# Changing a minibinder against a Roadblock/LAMTOR2 domain protein

The target is a Roadblock/LAMTOR2 domain-containing protein from Streptomycetaceae.

Target sequence: MTMPDGANETWYLAPITEIPGVRHALLMTLDGMVQARSENLSADDADGVAAMTSALHAASRAAVIPALGAAADTPIETVTVKVAEGTYMVMPAGANTLIAAAGDDSMHMGVVVHMMARQAKKLGEQHMSVSARSHDGAS

Starting binder sequence: SIIESMARYQRIFKDLLRFAREAGDDELYRDLRKIPENLFTKLFKRHGFSEEGLRDFLRELDR

This is the structural model for those sequences.
Amino acid sequence: MTMPDGANETWYLAPITEIPGVRHALLMTLDGMVQARSENLSADDADGVAAMTSALHAASRAAVIPALGAAADTPIETVTVKVAEGTYMVMPAGANTLIAAAGDDSMHMGVVVHMMARQAKKLGEQHMSVSARSHDGAS
Amino acid sequence: SIIESMARYQRIFKDLLRFAREAGDDELYRDLRKIPENLFTKLFKRHGFSEEGLRDFLRELDR
């Protein structure tokens, strides 16, 4: 189902943050601009997380080329970082956008990954339908 | 504090950009260069820091 009028990307994050164990979700551009964030994440924190996530994505692409013999234009499918406090996951959500979720160790990774992929697909389809001009010029 | 966070981000990006330059990886450099510009522009504006300070902060990335 498409978002309400105005293409509010925050609606795309709710199904992810509603999954038990998920603490935050974030939508951002490849150059680190926050497009949407979950309610409990401050603007300063969201901006820092987005900048670091975009850098992580860029560095990950650079690493897999020599490590795996990957093509220079290979798309990253996922990036996962696990620490004692939980897991942070990132995946593409269209040509210029990343979706991310952070959750504690109670989070069911398969469910979260599936929902992230579903929402990423919806965002990619909506972006193509609405118009890149509207996204770039009307904001 | 936001000042400590910005200093940490600046050090990280300075190192990453230097690495990309030294490796000759133009695509990585291009992908990384815009991120701190966007980040610091937003943070400086939100917290009322000066445009002169922003220019100095961004210039340091190239050192």

All structures and outcomes here are computed predictions, and none has been tested by experiment.

## Round 1. Position 2

For isoleucine 2 to tryptophan, the predicted outcome is a loss of affinity. Ile2, in the binder's first helix, rests against target Asp44. Tryptophan only grazes that residue, and binder His47 stops packing against it, suggesting that the bulky ring fits poorly here. The starting design stays.

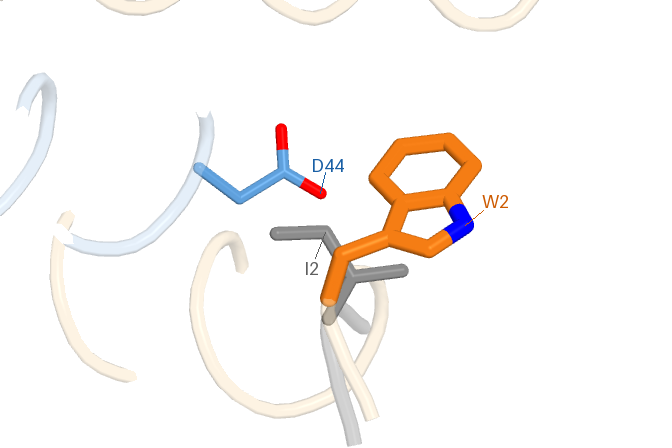
Isoleucine 2 to tryptophan, with the old side chain in gray, the new one in orange and target Asp44 in blue. Throughout, dashed lines are the polar contacts of just the one model drawn; the discussion ignores those that don't recur across predictions.

## Round 2. Position 46

Changing arginine 46 to glutamine loosens the binder's predicted hold. Arg46, in the second helix, lies against target Ala43 and forms salt bridges with target Asp44 and Asp47. Neutral glutamine hardly reaches the aspartates, and binder Lys42, Leu43 and His47 also lose packing. This acidic patch appears to favor a long, positive side chain, and Arg46 stays.

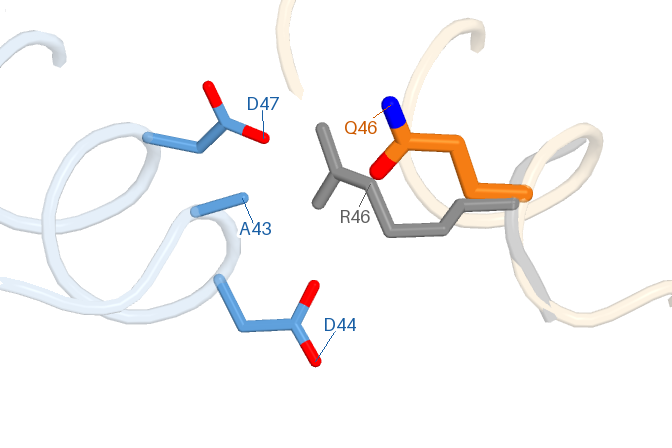
Arginine 46 to glutamine beside target Ala43, Asp44 and Asp47.

## Round 3. Positions 31, 42 and 46

The binder bearing aspartate 31 to glutamine, lysine 42 to arginine and arginine 46 to lysine is predicted to fall far short of the best design so far. Its position 31 remains marginal to the interface, and both basic residues keep their salt bridges. However, packing against target Ala43, Asp44 and Asp47 is lost. Preserving charge seems insufficient, although no single change can be blamed. None is kept.

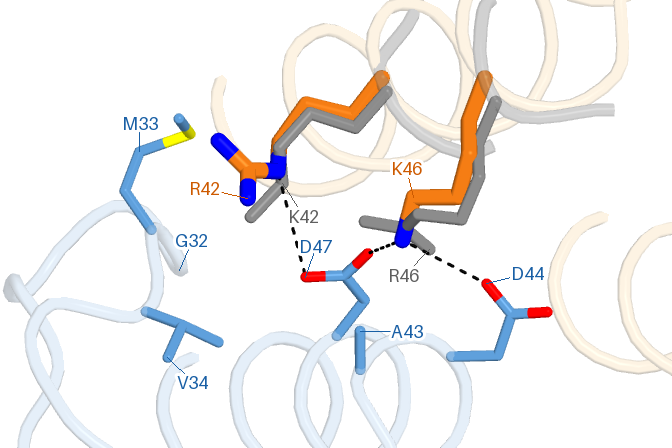
Lysine 42 to arginine and arginine 46 to lysine near target Met33, Ala43, Asp44 and Asp47.

## Round 4. Positions 13 and 32

Phenylalanine 13 to leucine with leucine 32 to phenylalanine is unfavorable for predicted binding. In the binder's first helix, Leu13 still meets target Met52 but gives up target Ala51 and Ala55. In the second, Phe32 adds contact with target Ala58, while binder Ile35 loses target Asp31. The added packing may not repay what is lost, and the pair is discarded.

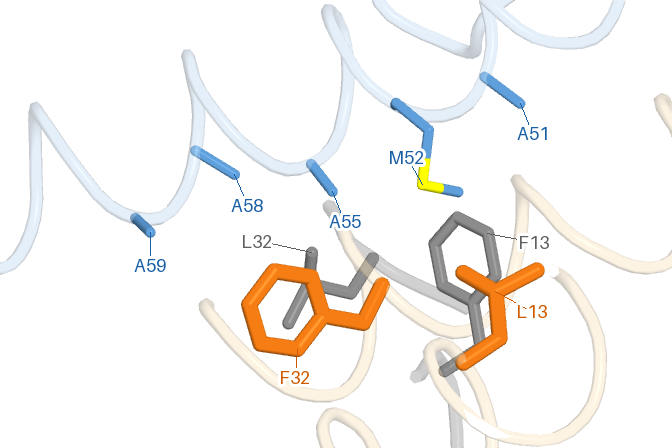
Phenylalanine 13 to leucine and leucine 32 to phenylalanine near target Ala51, Met52, Ala55 and Ala58.

## Round 5. Positions 2, 31 and 39

For isoleucine 2 to valine, aspartate 31 to tyrosine and leucine 39 to histidine, the predicted outcome is a large loss of affinity. The binder cannot be placed reliably, so its new contacts are unknown. Its Leu39 normally sits against target Asp47 and Ala51, where a polar ring may fit badly, but the other changes could contribute. All are dropped.

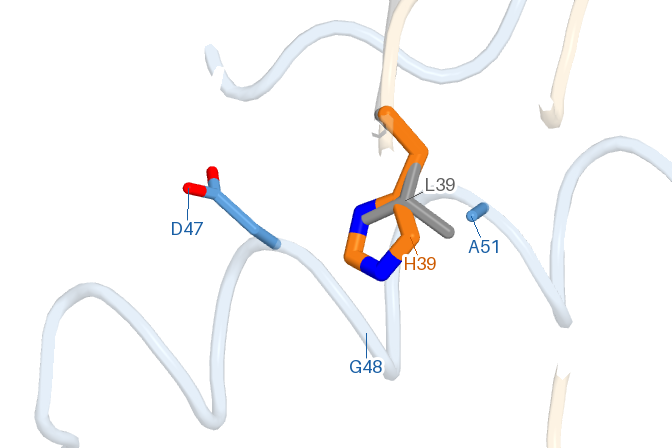
Leucine 39 to histidine with target Asp47, Gly48 and Ala51.

## Round 6. Position 9

Changing tyrosine 9 to phenylalanine makes the modelled hold looser. Without its hydroxyl, this first-helix ring still covers target Gly48 and Met52, so its own contacts do not explain the result. Binder Ile2 and Leu43 lose their packing against target Asp44, perhaps through a small shift in seating. Tyr9 stays.

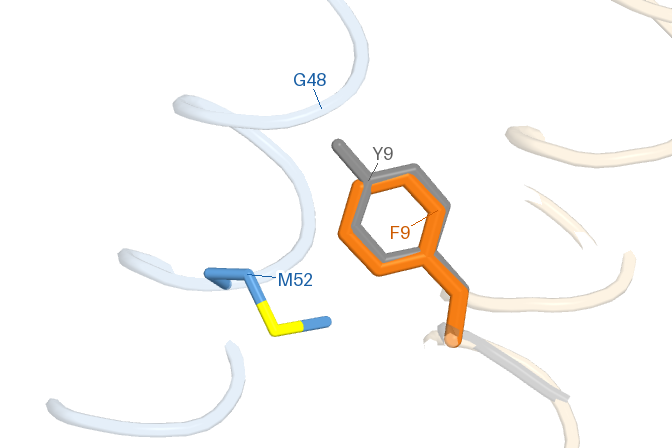
Tyrosine 9 to phenylalanine beside target Gly48 and Met52.

## Round 7. Positions 5, 36 and 42

The binder bearing serine 5 to arginine, proline 36 to alanine and lysine 42 to arginine is predicted to outperform the best design so far. Where serine has no lasting contact, Arg5 reaches from the first helix to form a salt bridge with target Asp45. Binder Ala36 stays off the target but may steady the second helix, since proline lacks a backbone hydrogen-bond donor. Binder Arg42 retains the bridge to target Asp47, while Ile35 loses target Ala55. The contributions cannot be separated, and all three changes are carried forward.

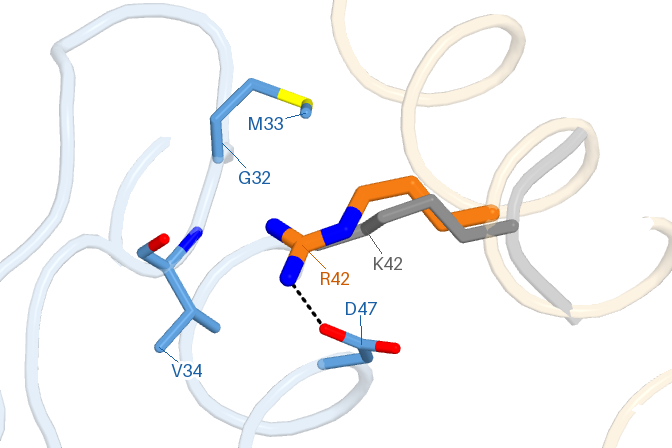
Lysine 42 to arginine near target Met33 and Asp47.

## Round 8. Position 12

Isoleucine 12 to arginine is about neutral for predicted binding. Ile12, in the first helix, touches target Met52, whereas arginine finds no stable partner. That contact seems dispensable, perhaps because other binder residues also cover the methionine. With no gain, Ile12 stays.

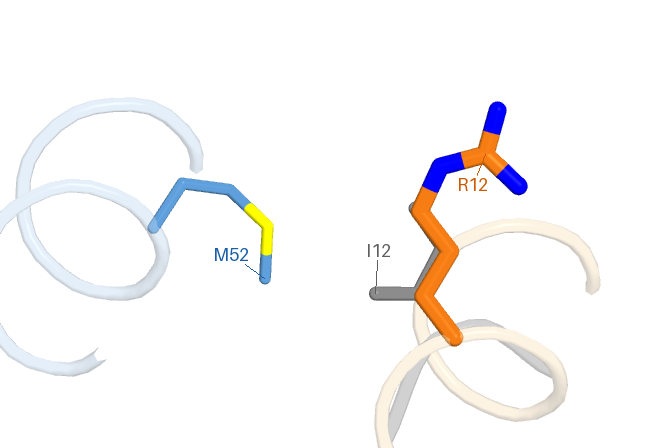
Isoleucine 12 to arginine beside target Met52.

## Round 9. Positions 2 and 47

For isoleucine 2 to arginine with histidine 47 to arginine, the prediction is lower affinity. Binder Arg2 replaces packing against target Asp44 with a salt bridge, but Arg47 loses the hydrogen bond and packing that histidine offers the same residue. A new charge pair apparently need not make up for close-fitting contacts. Neither change is kept.

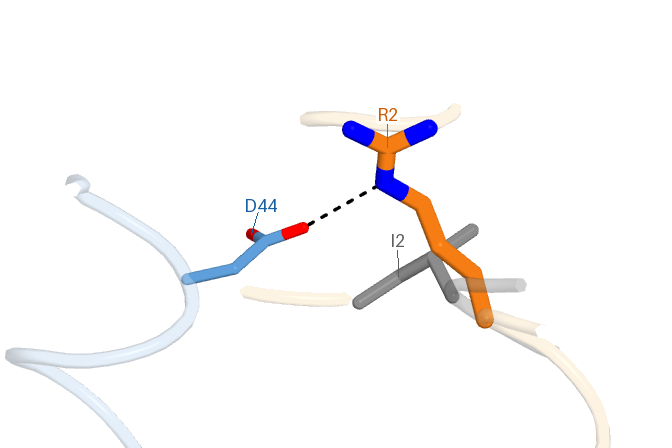
Isoleucine 2 to arginine beside target Asp44.

## Round 10. Positions 32 and 58

Changing leucine 32 to phenylalanine and leucine 58 to isoleucine tightens the predicted hold. Binder Phe32 keeps contact with target Ala55, and binder Ile35 regains it. Ile58, in the third helix, makes no lasting target contact. A broad ring may suit the shallow, alanine-rich surface, but round 4 includes the same ring and fares worse, so context seems to matter. Both changes are carried forward.

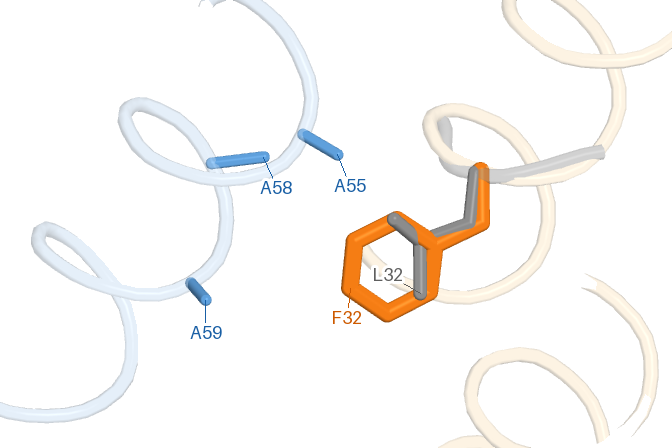
Leucine 32 to phenylalanine near target Ala55, Ala58 and Ala59.

## Round 11. Positions 32 and 34

The binder bearing phenylalanine 32 to threonine and lysine 34 to glutamate is predicted to underperform the best design so far. Its small, polar Thr32 loses target Ala55, and its Glu34 puts negative charge beside target Asp31. Lost packing, repulsion or both could be responsible. The pair is discarded.

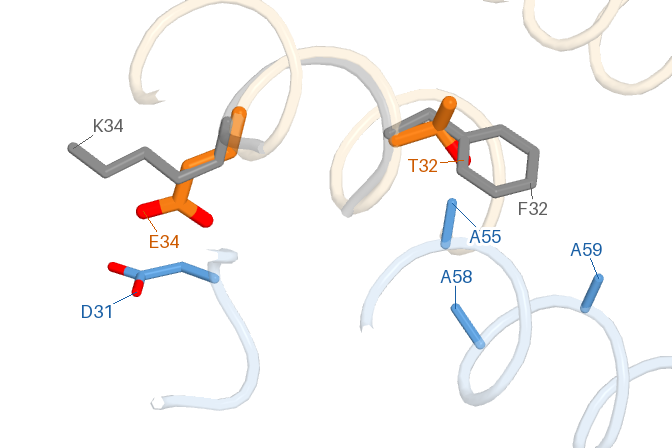
Phenylalanine 32 to threonine and lysine 34 to glutamate near target Asp31, Ala55, Ala58 and Ala59.

## Round 12. Positions 16, 38 and 39

Leucine 16 to isoleucine, asparagine 38 to glutamine and leucine 39 to valine are together strongly unfavorable for predicted binding. No dependable complex emerges, leaving only the old contacts as clues. Binder Leu16 merely brushes target Ala55, but Asn38 hydrogen-bonds to the backbone and side chain of target Asp31. Lengthening that amide could spoil its geometry, and shortening binder Leu39 could leave a gap. None is kept.

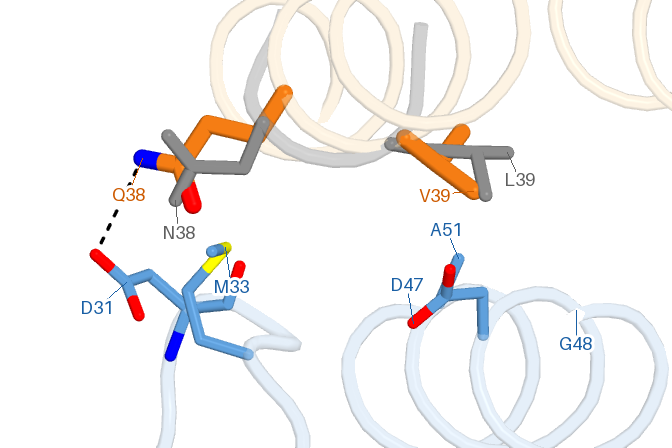
Asparagine 38 to glutamine and leucine 39 to valine with target Asp31, Met33, Asp47 and Ala51.

## Round 13. Position 39

For leucine 39 to tryptophan, the predicted outcome is a large loss of affinity. The indole keeps leucine's contacts with target Asp47 and Ala51 and extends to target Gly48, which binder Tyr9 loses. The large ring probably crowds the tyrosine away, so an added contact need not be a gain. Leu39 stays.

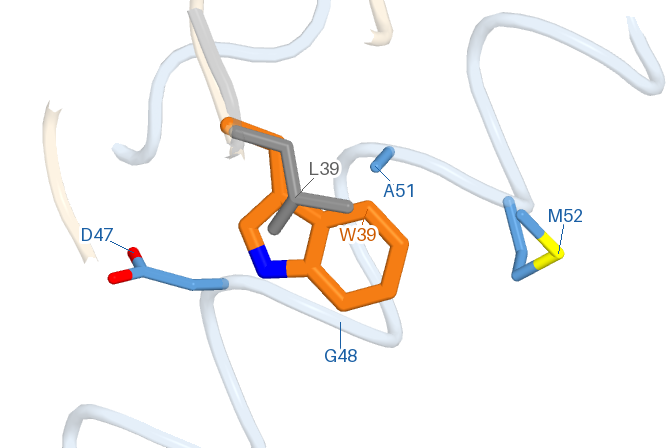
Leucine 39 to tryptophan near target Asp47, Gly48, Ala51 and Met52.

## Round 14. Positions 13, 16 and 31

Changing phenylalanine 13 to histidine, leucine 16 to methionine and aspartate 31 to serine loosens the computed hold. Binder His13 only skims target Met52, against which phenylalanine packs. Binder Met16 gains packing against target Ala55, and binder Ser31 remains peripheral. Poorer hydrophobic cover at position 13 is a plausible cause, consistent with round 4, though neither round isolates it. All are dropped.

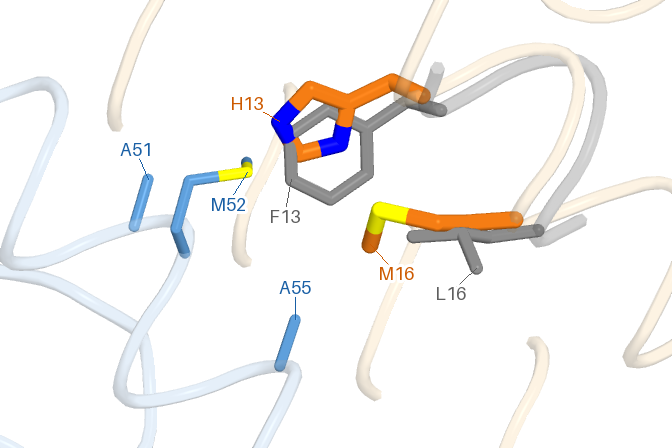
Phenylalanine 13 to histidine and leucine 16 to methionine near target Ala51, Met52 and Ala55.

## Round 15. Position 39

The binder bearing leucine 39 to asparagine is predicted to perform far below the best design so far. Asparagine still meets target Ala51 but loses target Asp47. It is close to leucine in size, so burying a polar amide may be the cost. Together with round 13, this suggests that the site needs both moderate size and hydrophobicity. Leu39 stays.

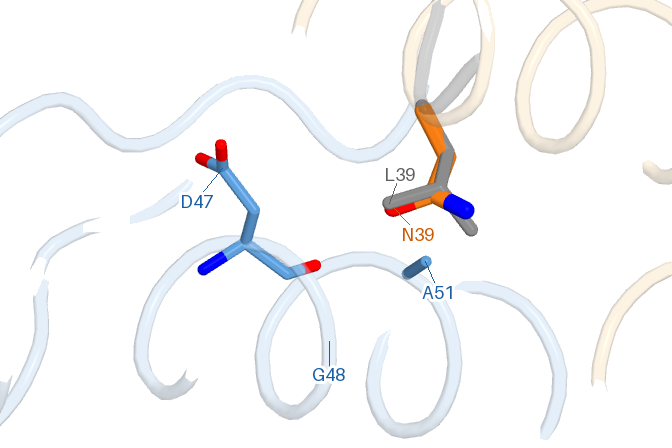
Leucine 39 to asparagine near target Asp47, Gly48 and Ala51.

## Round 16. Positions 32 and 42

Phenylalanine 32 to isoleucine with arginine 42 to isoleucine is unfavorable for modelled binding. The new side chains still meet target Ala55 and Met33, respectively, but the salt bridge from position 42 to target Asp47 disappears. The missing charge is a likely cause, although removing the ring may also matter. Neither change is kept.

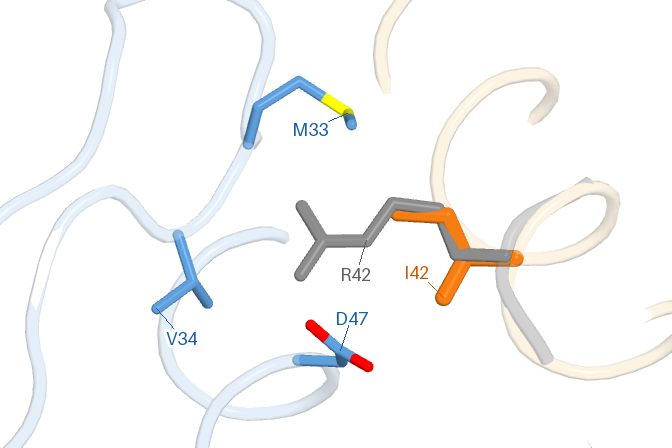
Arginine 42 to isoleucine near target Met33, Val34 and Asp47.

## Round 17. Position 19

For phenylalanine 19 to alanine, the predicted outcome is a gain of affinity. Neither side chain at this first-helix position stays in touch with the target, so contacts do not explain the gain. Removing the ring might let the binder's helices settle differently. The change is kept.

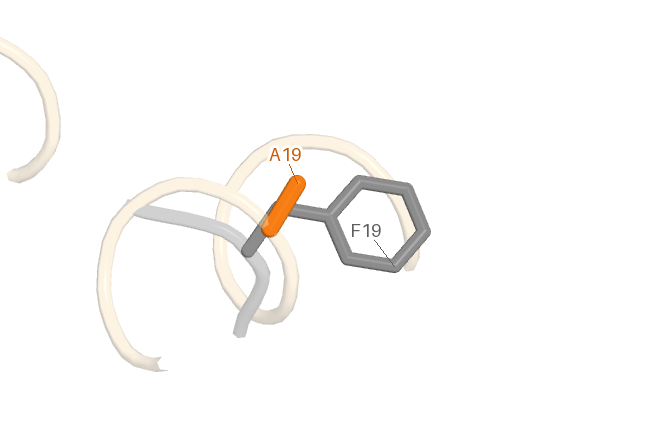
Phenylalanine 19 to alanine, with no target residue near enough to be shown.

## What the predictions favor

The best design overall comes from round 17 and is predicted to bind far better than the start. It carries Arg5, Ala19, Phe32, Ala36, Arg42 and Ile58.

Final binder sequence: SIIERMARYQRIFKDLLRAAREAGDDELYRDFRKIAENLFTRLFKRHGFSEEGLRDFIRELDR

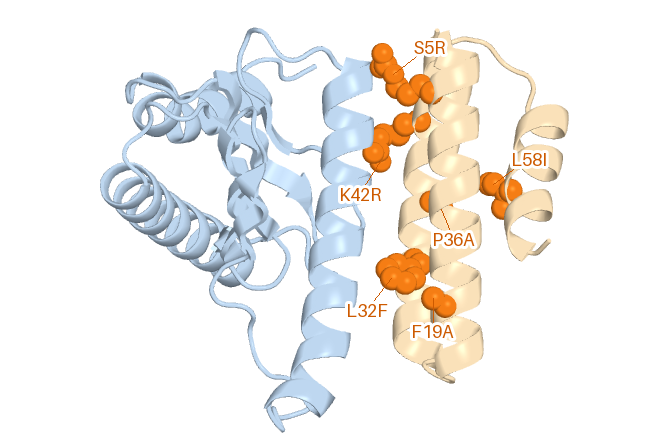
The final complex, with the target in pale blue, the binder in pale orange and the side chains that differ from the start as orange spheres.

Over target Gly48, Ala51, Met52 and Ala55, the predictions favor closely fitted hydrophobic groups. Binder Leu39 is the clearest case, since a bulky or a polar replacement alone brings a large predicted loss. Around it, tyrosine is preferred to phenylalanine at position 9, and combined changes point to phenylalanine at 13 and 32. Position 12 tolerates arginine.

Along target Asp44, Asp45 and Asp47, the predictions favor a binder with arginines at 5, 42 and 46, the last having the most direct support. Binder Ile2 and His47 supply packing and, for histidine, a hydrogen bond. At the target's Asp31 loop, the favored design keeps its positive Lys34 and hydrogen-bonding Asn38.

The predictions argue against crowding the center, making its hydrophobic residues polar, removing salt bridges or placing an acid beside a target aspartate. They also reward looking beyond the interface, where binder Ala19 helps without any lasting target contact.